User: The target is an HTH-type FeoC domain-containing transcriptional regulator from Salinivibrio, possibly just one domain of it.

Target sequence: MILQKLKASVTQAGVISAEALAKEYGLTPDGVDAMMETWIKRGTIVRQCPCQDPADIHYRLAHHNEIHCLSMV

The starting binder is an antibody Fv: VH: QVQLVQSGAEVRKPGASTKVSCKASGYTFIDYYMHWVRQAPGQGLEWMGIIDPEEGETTYAQKLQGRVTMTRDTSTSTVYMELSSLRSEDTAVYYCARGGSRHGYEFNGFYYWGQGTLVTVSS VL: QSVLTQPSSVSGTPGQRVTISCSGSSSNIGYANVNWYQQLPGTAPKLLIYGEKPNPSGVPDRFSGSKSGTSASLAISGLQSEDEADYYCAALDVITEDHVFGGGTKLTVL

Folding the sequences together gives this model.
Amino acid sequence: MILQKLKASVTQAGVISAEALAKEYGLTPDGVDAMMETWIKRGTIVRQCPCQDPADIHYRLAHHNEIHCLSMV
Amino acid sequence: QVQLVQSGAEVRKPGASTKVSCKASGYTFIDYYMHWVRQAPGQGLEWMGIIDPEEGETTYAQKLQGRVTMTRDTSTSTVYMELSSLRSEDTAVYYCARGGSRHGYEFNGFYYWGQGTLVTVSS
Amino acid sequence: QSVLTQPSSVSGTPGQRVTISCSGSSSNIGYANVNWYQQLPGTAPKLLIYGEKPNPSGVPDRFSGSKSGTSASLAISGLQSEDEADYYCAALDVITEDHVFGGGTKLTVL
């Protein structure tokens, strides 16, 4: 349930931070990122910041051409 | 005012099933998650599962997977919890508890609780 | 056993400050907000603390919650006789998606 709802939130927002999702879901930013790993490994969602602070991580849906790039790495 | 009114106490034999109802009033039924939580006599709280009352989607506690089924009837604003293959350790008070708003994605927080339903499993 | 660990009992006298500990793991308290419930004898539980949000309506500021790492604490200041109850911590486990509780702490007001 929660994994699908997290993906839906990213879809609806376009781009959304770990901090915003954490407040919405009652999680920490680290907890959001731990759950998002499922979507990131599938190539559906992309992390949009190589940040030290987990709260500053942003998520968006992968673009059509980014799925190819992720697969080749 | 928000109210959750549960069905009456039940006595069952081991191996039987029980189905507890929870009728909601005082709010828009489909806008809030519903949880079930049980408490064995003299014991602590144990979460059983959650239902999205608009979609009917459910997630069950790992320990109860395969024995619990949660359903709803939006026309009567009622949630049901059915527990099958009953054992003596299933003797407990069963509570429905309203979660947070579906629109705020507040899965946590059991804000309103039913009065509880005692289910006794004895031979 | 309960997934989260709480002391079985705590006691205090009126006016004192008491704390109730709650210990878990990275997958629950480490990654999720901690909620606290009060259960008066013979009644259903009541939400007392919801994570980092302001206390729910009807819950005075003398109740507060905190967490650090994989542990959480409920503090009750200005202890009153009506605070005598069972207290439960709870959190989501992000790996299992189970909501997990502590075993409960009986607070006695002497």

Where does it sit on the target?

Advisor: It covers the target's N-terminus, from Met1 to Lys5, and a stretch where a helix ending in Glu24 and Tyr25 leads through the Gly26 to Thr28 loop into a helix carrying Asp30, Gly31, Ala34 and Met35. All structures here are models, and every binding outcome is predicted from them, not measured. HC and LC mark the binder's heavy and light chains, each numbered sequentially. Each mutant is built on and compared with the incumbent, the best design so far.

User: What happens with tyrosine in place of HC Asn108?

Advisor: Computed binding goes down sharply. In CDR-H3, the asparagine hydrogen-bonds to the backbone of target Tyr25 and Gly26. The mutant has no reliable pose, so it is only an inference that the ring is too bulky there.

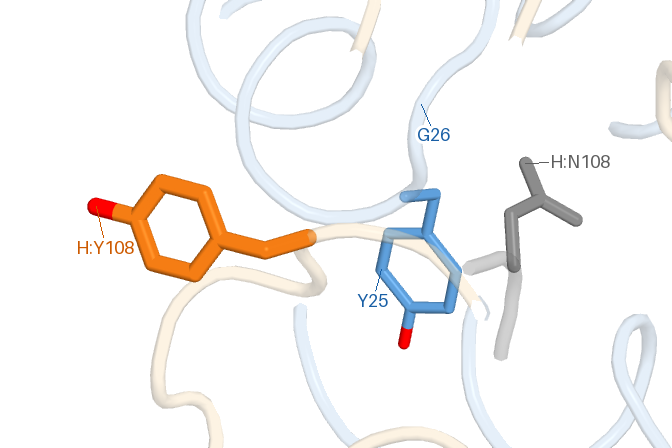
Tyrosine in place of HC Asn108, overlaid on the earlier pose beside target Tyr25 and Gly26, with the old side chain gray, the new orange and target residues blue. Only one of the repeated predictions is pictured each time, with dashes for its possible hydrogen bonds; some don't hold up in repeat predictions, and the text doesn't count them.

User: And methionine in place of LC Tyr31?

Advisor: Computed binding holds about level. This CDR-L1 residue keeps its backbone hydrogen bonding to target Thr28 and still rests against Gly31 and Ala34, losing only Asp30. The aromatic ring appears dispensable. The starting design remains the incumbent.

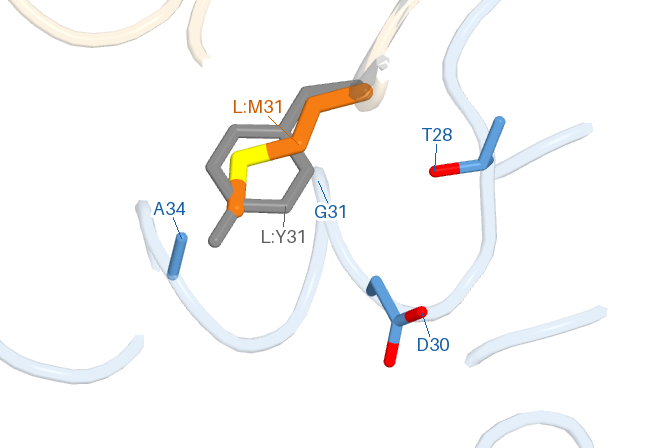
Methionine in place of LC Tyr31, with target Thr28, Asp30, Gly31 and Ala34.

User: What about leucine in place of HC Pro53?

Advisor: Computed binding goes up, and this mutant becomes the incumbent. Neither residue at this CDR-H2 position steadily touches the target. Elsewhere, HC Tyr105 leaves target Glu24 and HC Phe107 leaves target Lys5, which hardly explains a gain. Removing proline's constraint may let the loop settle differently.

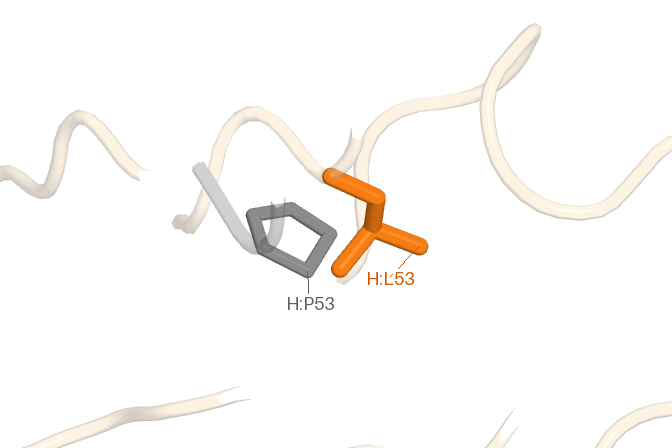
Leucine in place of HC Pro53, with no target residue near enough to show.

User: Suppose we combine valine in place of HC Thr59, glutamate in place of HC Arg102 and arginine in place of LC Tyr31?

Advisor: Together they send computed binding down. Valine lacks threonine's hydroxyl, so a hydrogen bond to the target Met1 backbone becomes simple packing. Glutamate removes a positive charge near target Lys5 but finds no steady partner. Arginine keeps the backbone pairing with target Thr28 and contact with Gly31 and Ala34, but gives up further bonding to Thr28 and contact with Asp30. No single edit can be blamed.

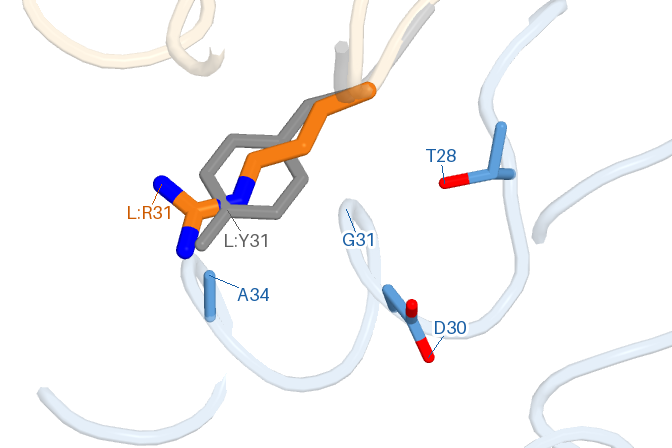
Arginine in place of LC Tyr31, with target Thr28, Asp30, Gly31 and Ala34.

User: How does glutamate in place of HC Phe107 fare?

Advisor: Computed binding goes down steeply. The CDR-H3 phenylalanine lies against target Ile2 and Tyr25, while glutamate makes no lasting contact. A carboxylate is costly to bury and probably a poor match for those hydrophobic side chains.

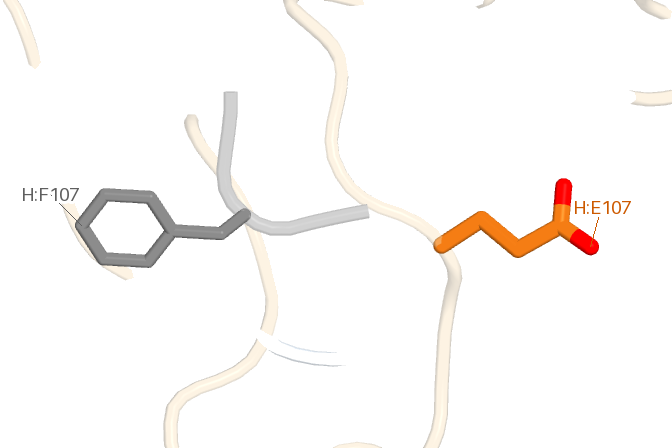
Glutamate in place of HC Phe107, with the earlier binder overlaid on the new pose and no target residue within drawing range.

User: What does tyrosine in place of HC Asn108 do now that HC Leu53 is present?

Advisor: Computed binding goes down here too. The hydrogen bond to the target Gly26 backbone disappears, and tyrosine finds no stable contact. LC Leu92 picks up target Leu27, evidently without compensating.

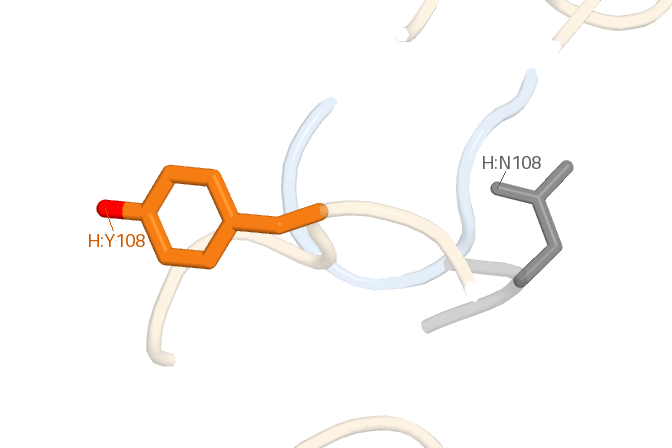
Tyrosine in place of HC Asn108, with the earlier binder overlaid on the new pose and no target residue close enough to draw.

User: And isoleucine in place of LC Ala32?

Advisor: Down goes computed binding, by a wide margin. This CDR-L1 alanine just grazes target Gly26, Leu27 and Thr28, and the mutant yields no dependable pose. Its neighbours LC Tyr31 and LC Asn33 bond to that loop through their backbones, so a branched side chain between them may prevent the close approach they need.

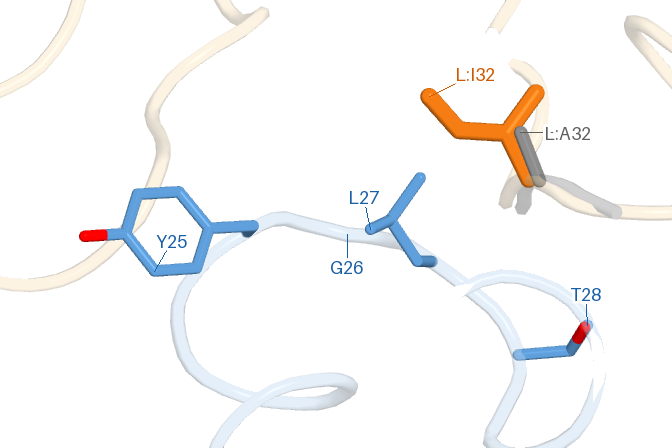
Isoleucine in place of LC Ala32, with target Tyr25, Gly26, Leu27 and Thr28.

User: What about proline in place of HC Ile51?

Advisor: Computed binding goes far down, and the complex cannot be modelled with confidence. The isoleucine only brushes target Met1, so lost contact explains little. Proline lacks a backbone NH and may distort the start of CDR-H2, where HC Ile50 meets target Met1 and HC Asp52 pairs with target Lys5.

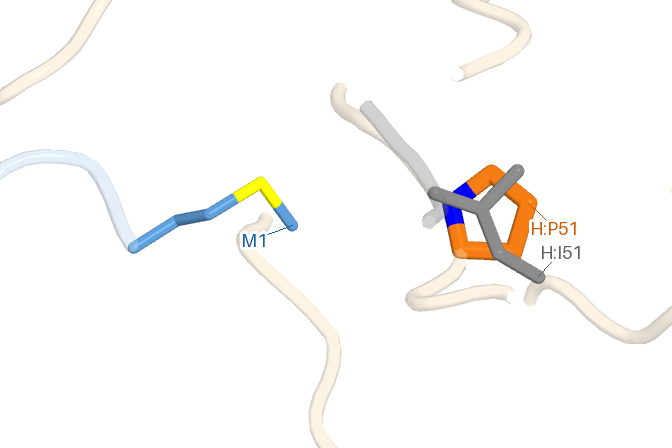
Proline in place of HC Ile51, overlaid on the earlier pose beside target Met1.

User: What comes of aspartate in place of HC Glu57, tyrosine in place of HC His103 and glycine in place of LC Tyr31?

Advisor: The set takes computed binding up and becomes the incumbent. The shorter aspartate retreats to the edge of target Met1, and HC position 103 has no steady contact before or after. Glycine sheds the packing on target Asp30, Gly31 and Ala34 but keeps the backbone bonding to Thr28. Meanwhile, LC Gly30 gains a hydrogen bond to target Thr28, and LC Val94 reaches target Gly31. The light chain may nestle closer without the ring, though the credit belongs to the whole set.

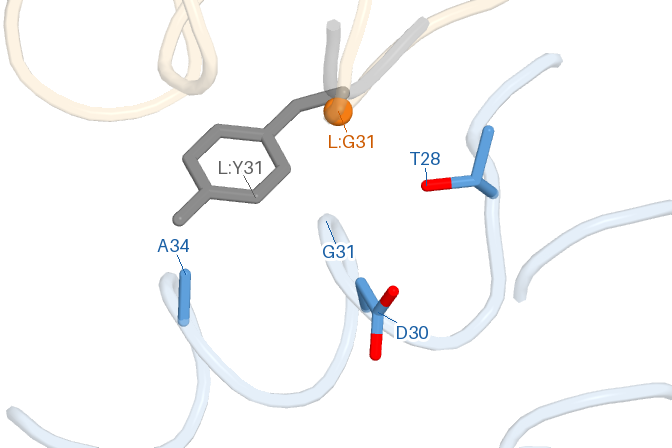
Glycine in place of LC Tyr31, with target Thr28, Asp30, Gly31 and Ala34.

User: How about methionine in place of LC Val94?

Advisor: Computed binding goes down heavily. In CDR-L3, valine sits against target Gly31 and Met35. Methionine keeps those and adds Leu27, but LC Gly30 loses its bond to target Thr28. The longer side chain may wedge the neighbouring loop away.

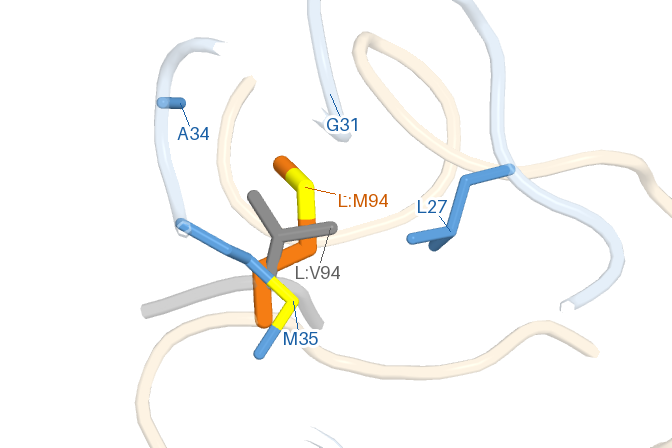
Methionine in place of LC Val94, with target Leu27, Gly31, Ala34 and Met35.

User: And serine in place of HC Gly99, threonine in place of HC Tyr103 and lysine in place of LC Glu97?

Advisor: Computed binding barely moves, so the incumbent stays. Neither HC position has steady target contact, before or after. Lysine gives up glutamate's hydrogen bonds to the backbone of target Met1 and Ile2, and lies along Leu3 and Met35. HC Thr59 and HC Asn108 also lose their bonds, while HC Tyr33 gains one to target Lys5 and HC Tyr105 to the target Glu24 backbone. LC Leu92 shifts from target Ile2 to Met35. These exchanges seem to cancel.

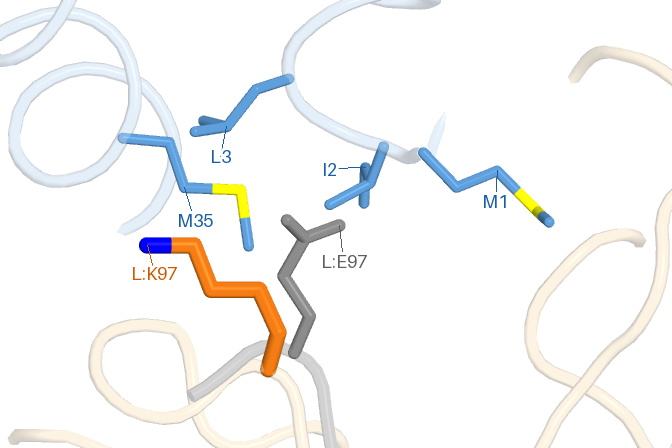
Lysine in place of LC Glu97, with target Met1, Ile2, Leu3 and Met35.

User: What does proline in place of HC Gly104 do?

Advisor: It leaves computed binding about where it was. Proline presses on target Glu24, which glycine only skims. HC Tyr105 gains target Lys5 and Tyr25, and HC Asp52 gains Met1, but HC Tyr33 leaves Lys5 and LC Glu97 loses its bond to Met1. This part of CDR-H3 seems to tolerate rigidity without profiting.

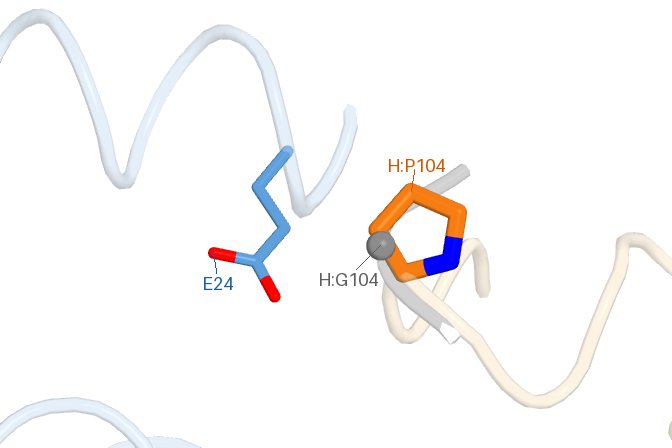
Proline in place of HC Gly104, with target Glu24.

User: And glycine in place of LC Leu92?

Advisor: Computed binding goes down a long way. The CDR-L3 leucine leans on target Ile2, and glycine has no side chain to do so. HC Tyr33 also leaves target Lys5, and HC Thr59 and HC Asn108 lose their hydrogen bonds, suggesting that this hydrophobic contact helps seat the whole Fv.

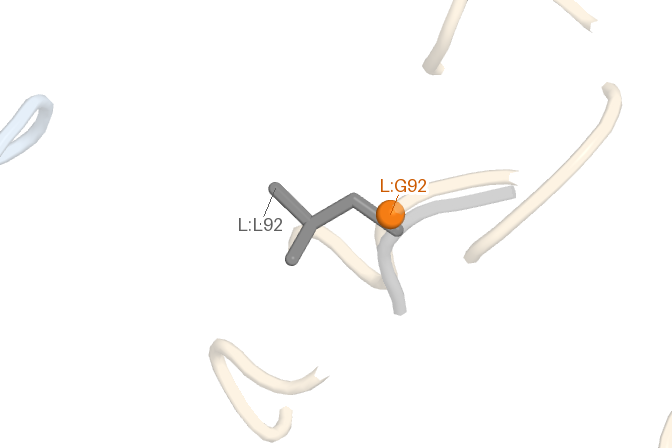
Glycine in place of LC Leu92, with the earlier binder overlaid on the new pose and no target residue near enough to appear.

User: What about phenylalanine in place of HC Tyr33?

Advisor: Computed binding is essentially unchanged. Either ring at this CDR-H1 position lies against target Met1 and Lys5, so the hydroxyl appears to add little.

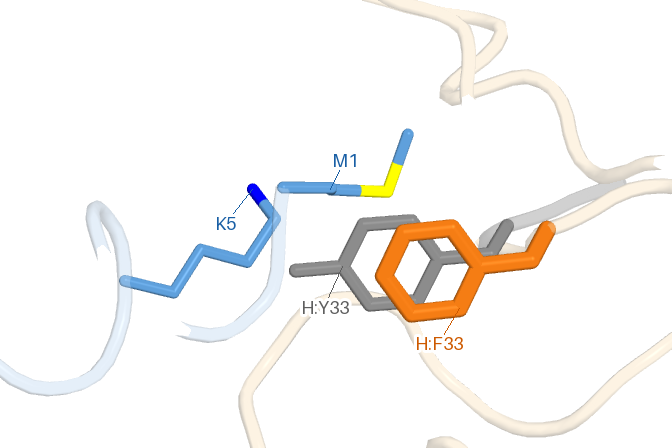
Phenylalanine in place of HC Tyr33, with target Met1 and Lys5.

User: And serine in place of LC Ile95?

Advisor: Computed binding stays much the same. Neither side chain at this CDR-L3 position consistently meets the target. LC Glu97 adds packing on target Ile2, while HC Asn108 loses its bond to target Gly26 at no evident net cost.

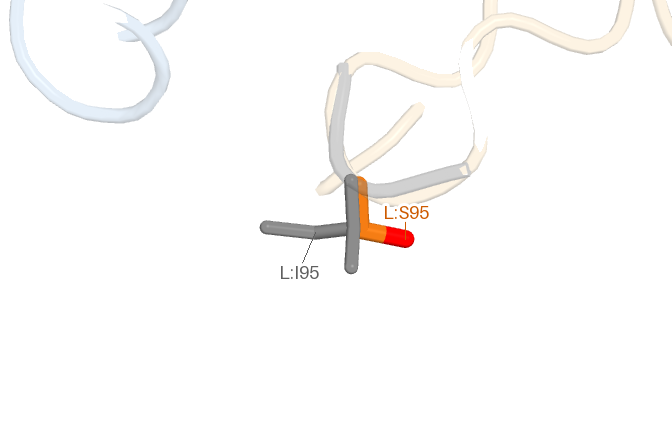
Serine in place of LC Ile95, with no target residue close enough to show.

User: Suppose we put leucine in place of HC Phe107, tyrosine in place of HC Asn108 and leucine in place of LC Asn33?

Advisor: With that combination, computed binding goes down. HC Leu107 keeps target Tyr25 but loses Ile2, which HC Tyr108 takes up while abandoning the Gly26 bond. LC Leu33 preserves the backbone pairing and packing with target Gly26. The tyrosine is a suspect, given its earlier showing alone, but the edits cannot be separated here.

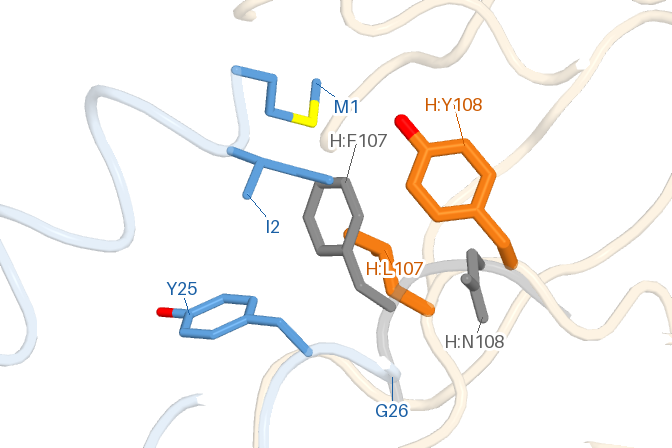
Leucine in place of HC Phe107 and tyrosine in place of HC Asn108, with target Met1, Ile2, Tyr25 and Gly26.

User: How does serine in place of HC Tyr33 fare?

Advisor: Computed binding is roughly steady, although serine loses the ring's contact with target Met1 and Lys5. HC Asp52 now touches Met1, HC Arg102 no longer sits near the like-charged Lys5, and HC Asn108 loses its Gly26 bond. Either these shifts balance or the ring contributes little.

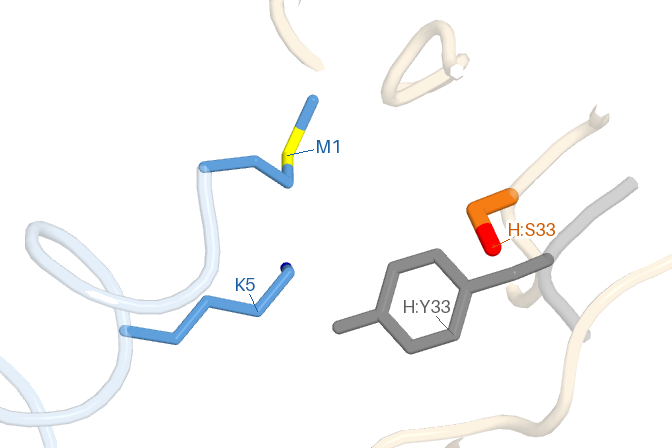
Serine in place of HC Tyr33, with target Met1 and Lys5.

User: And histidine in place of LC Gly31?

Advisor: Computed binding goes down markedly. Histidine keeps the backbone bonding to target Thr28 and adds packing on Asp30 and Gly31. HC Asp57 gains a salt bridge to target Lys5, and LC Leu92 reaches Leu27. However, LC Gly30 loses Thr28, LC Val94 loses target Gly31, and HC Asn108 loses Gly26. Tyrosine and methionine are accommodated here in the starting design, so the inference is that a large side chain disturbs the incumbent's particular fit.

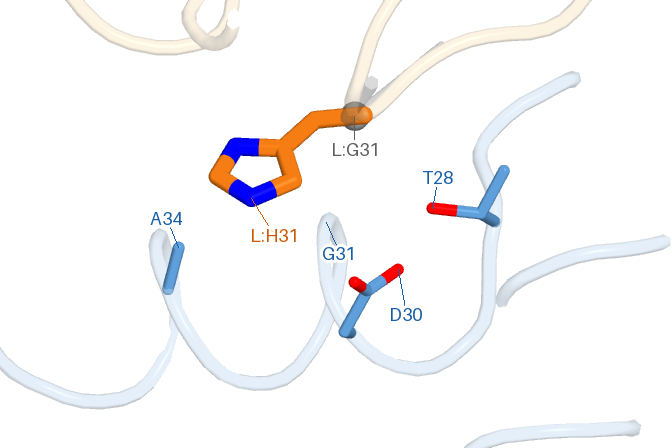
Histidine in place of LC Gly31, with target Thr28, Asp30, Gly31 and Ala34.

User: Which design comes out best overall?

Advisor: The incumbent, carrying HC Leu53, HC Asp57, HC Tyr103 and LC Gly31. Its computed binding is far above the starting design's, though its modelled interface is only moderately confident.

Its sequence: VH: QVQLVQSGAEVRKPGASTKVSCKASGYTFIDYYMHWVRQAPGQGLEWMGIIDLEEGDTTYAQKLQGRVTMTRDTSTSTVYMELSSLRSEDTAVYYCARGGSRYGYEFNGFYYWGQGTLVTVSS VL: QSVLTQPSSVSGTPGQRVTISCSGSSSNIGGANVNWYQQLPGTAPKLLIYGEKPNPSGVPDRFSGSKSGTSASLAISGLQSEDEADYYCAALDVITEDHVFGGGTKLTVL

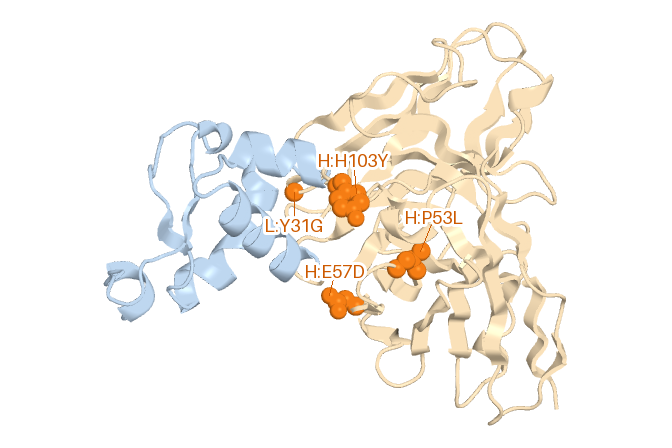
The whole final complex, with the target pale blue, the binder pale orange and side chains that differ from the start as orange spheres.

User: So what does this target want from a binder?

Advisor: The predictions favor hydrophobic side chains against target Ile2 and Tyr25, supplied by HC Phe107 and LC Leu92. They also favor a close backbone fit to the target's Gly26 to Thr28 loop through LC Gly30, Gly31 and Asn33, with a small LC Ala32 and a compact LC Val94 against target Gly31 and Met35. Asparagine suits HC position 108 better than tyrosine, perhaps through size, since some mutants lose its hydrogen bond without net cost.

In the final model, HC Asp52 and HC Glu55 form salt bridges with target Lys5, and HC Thr59 and LC Glu97 bond to the target's N-terminal backbone, though no edit isolates their worth. HC positions 33 and 104 and LC position 95 look tolerant, and leucine is preferred to proline at HC position 53.

The predictions argue against glutamate at HC position 107, proline at HC position 51, stripping the side chain from LC Leu92, and adding bulk beside the target loop, even when that bulk makes new contacts.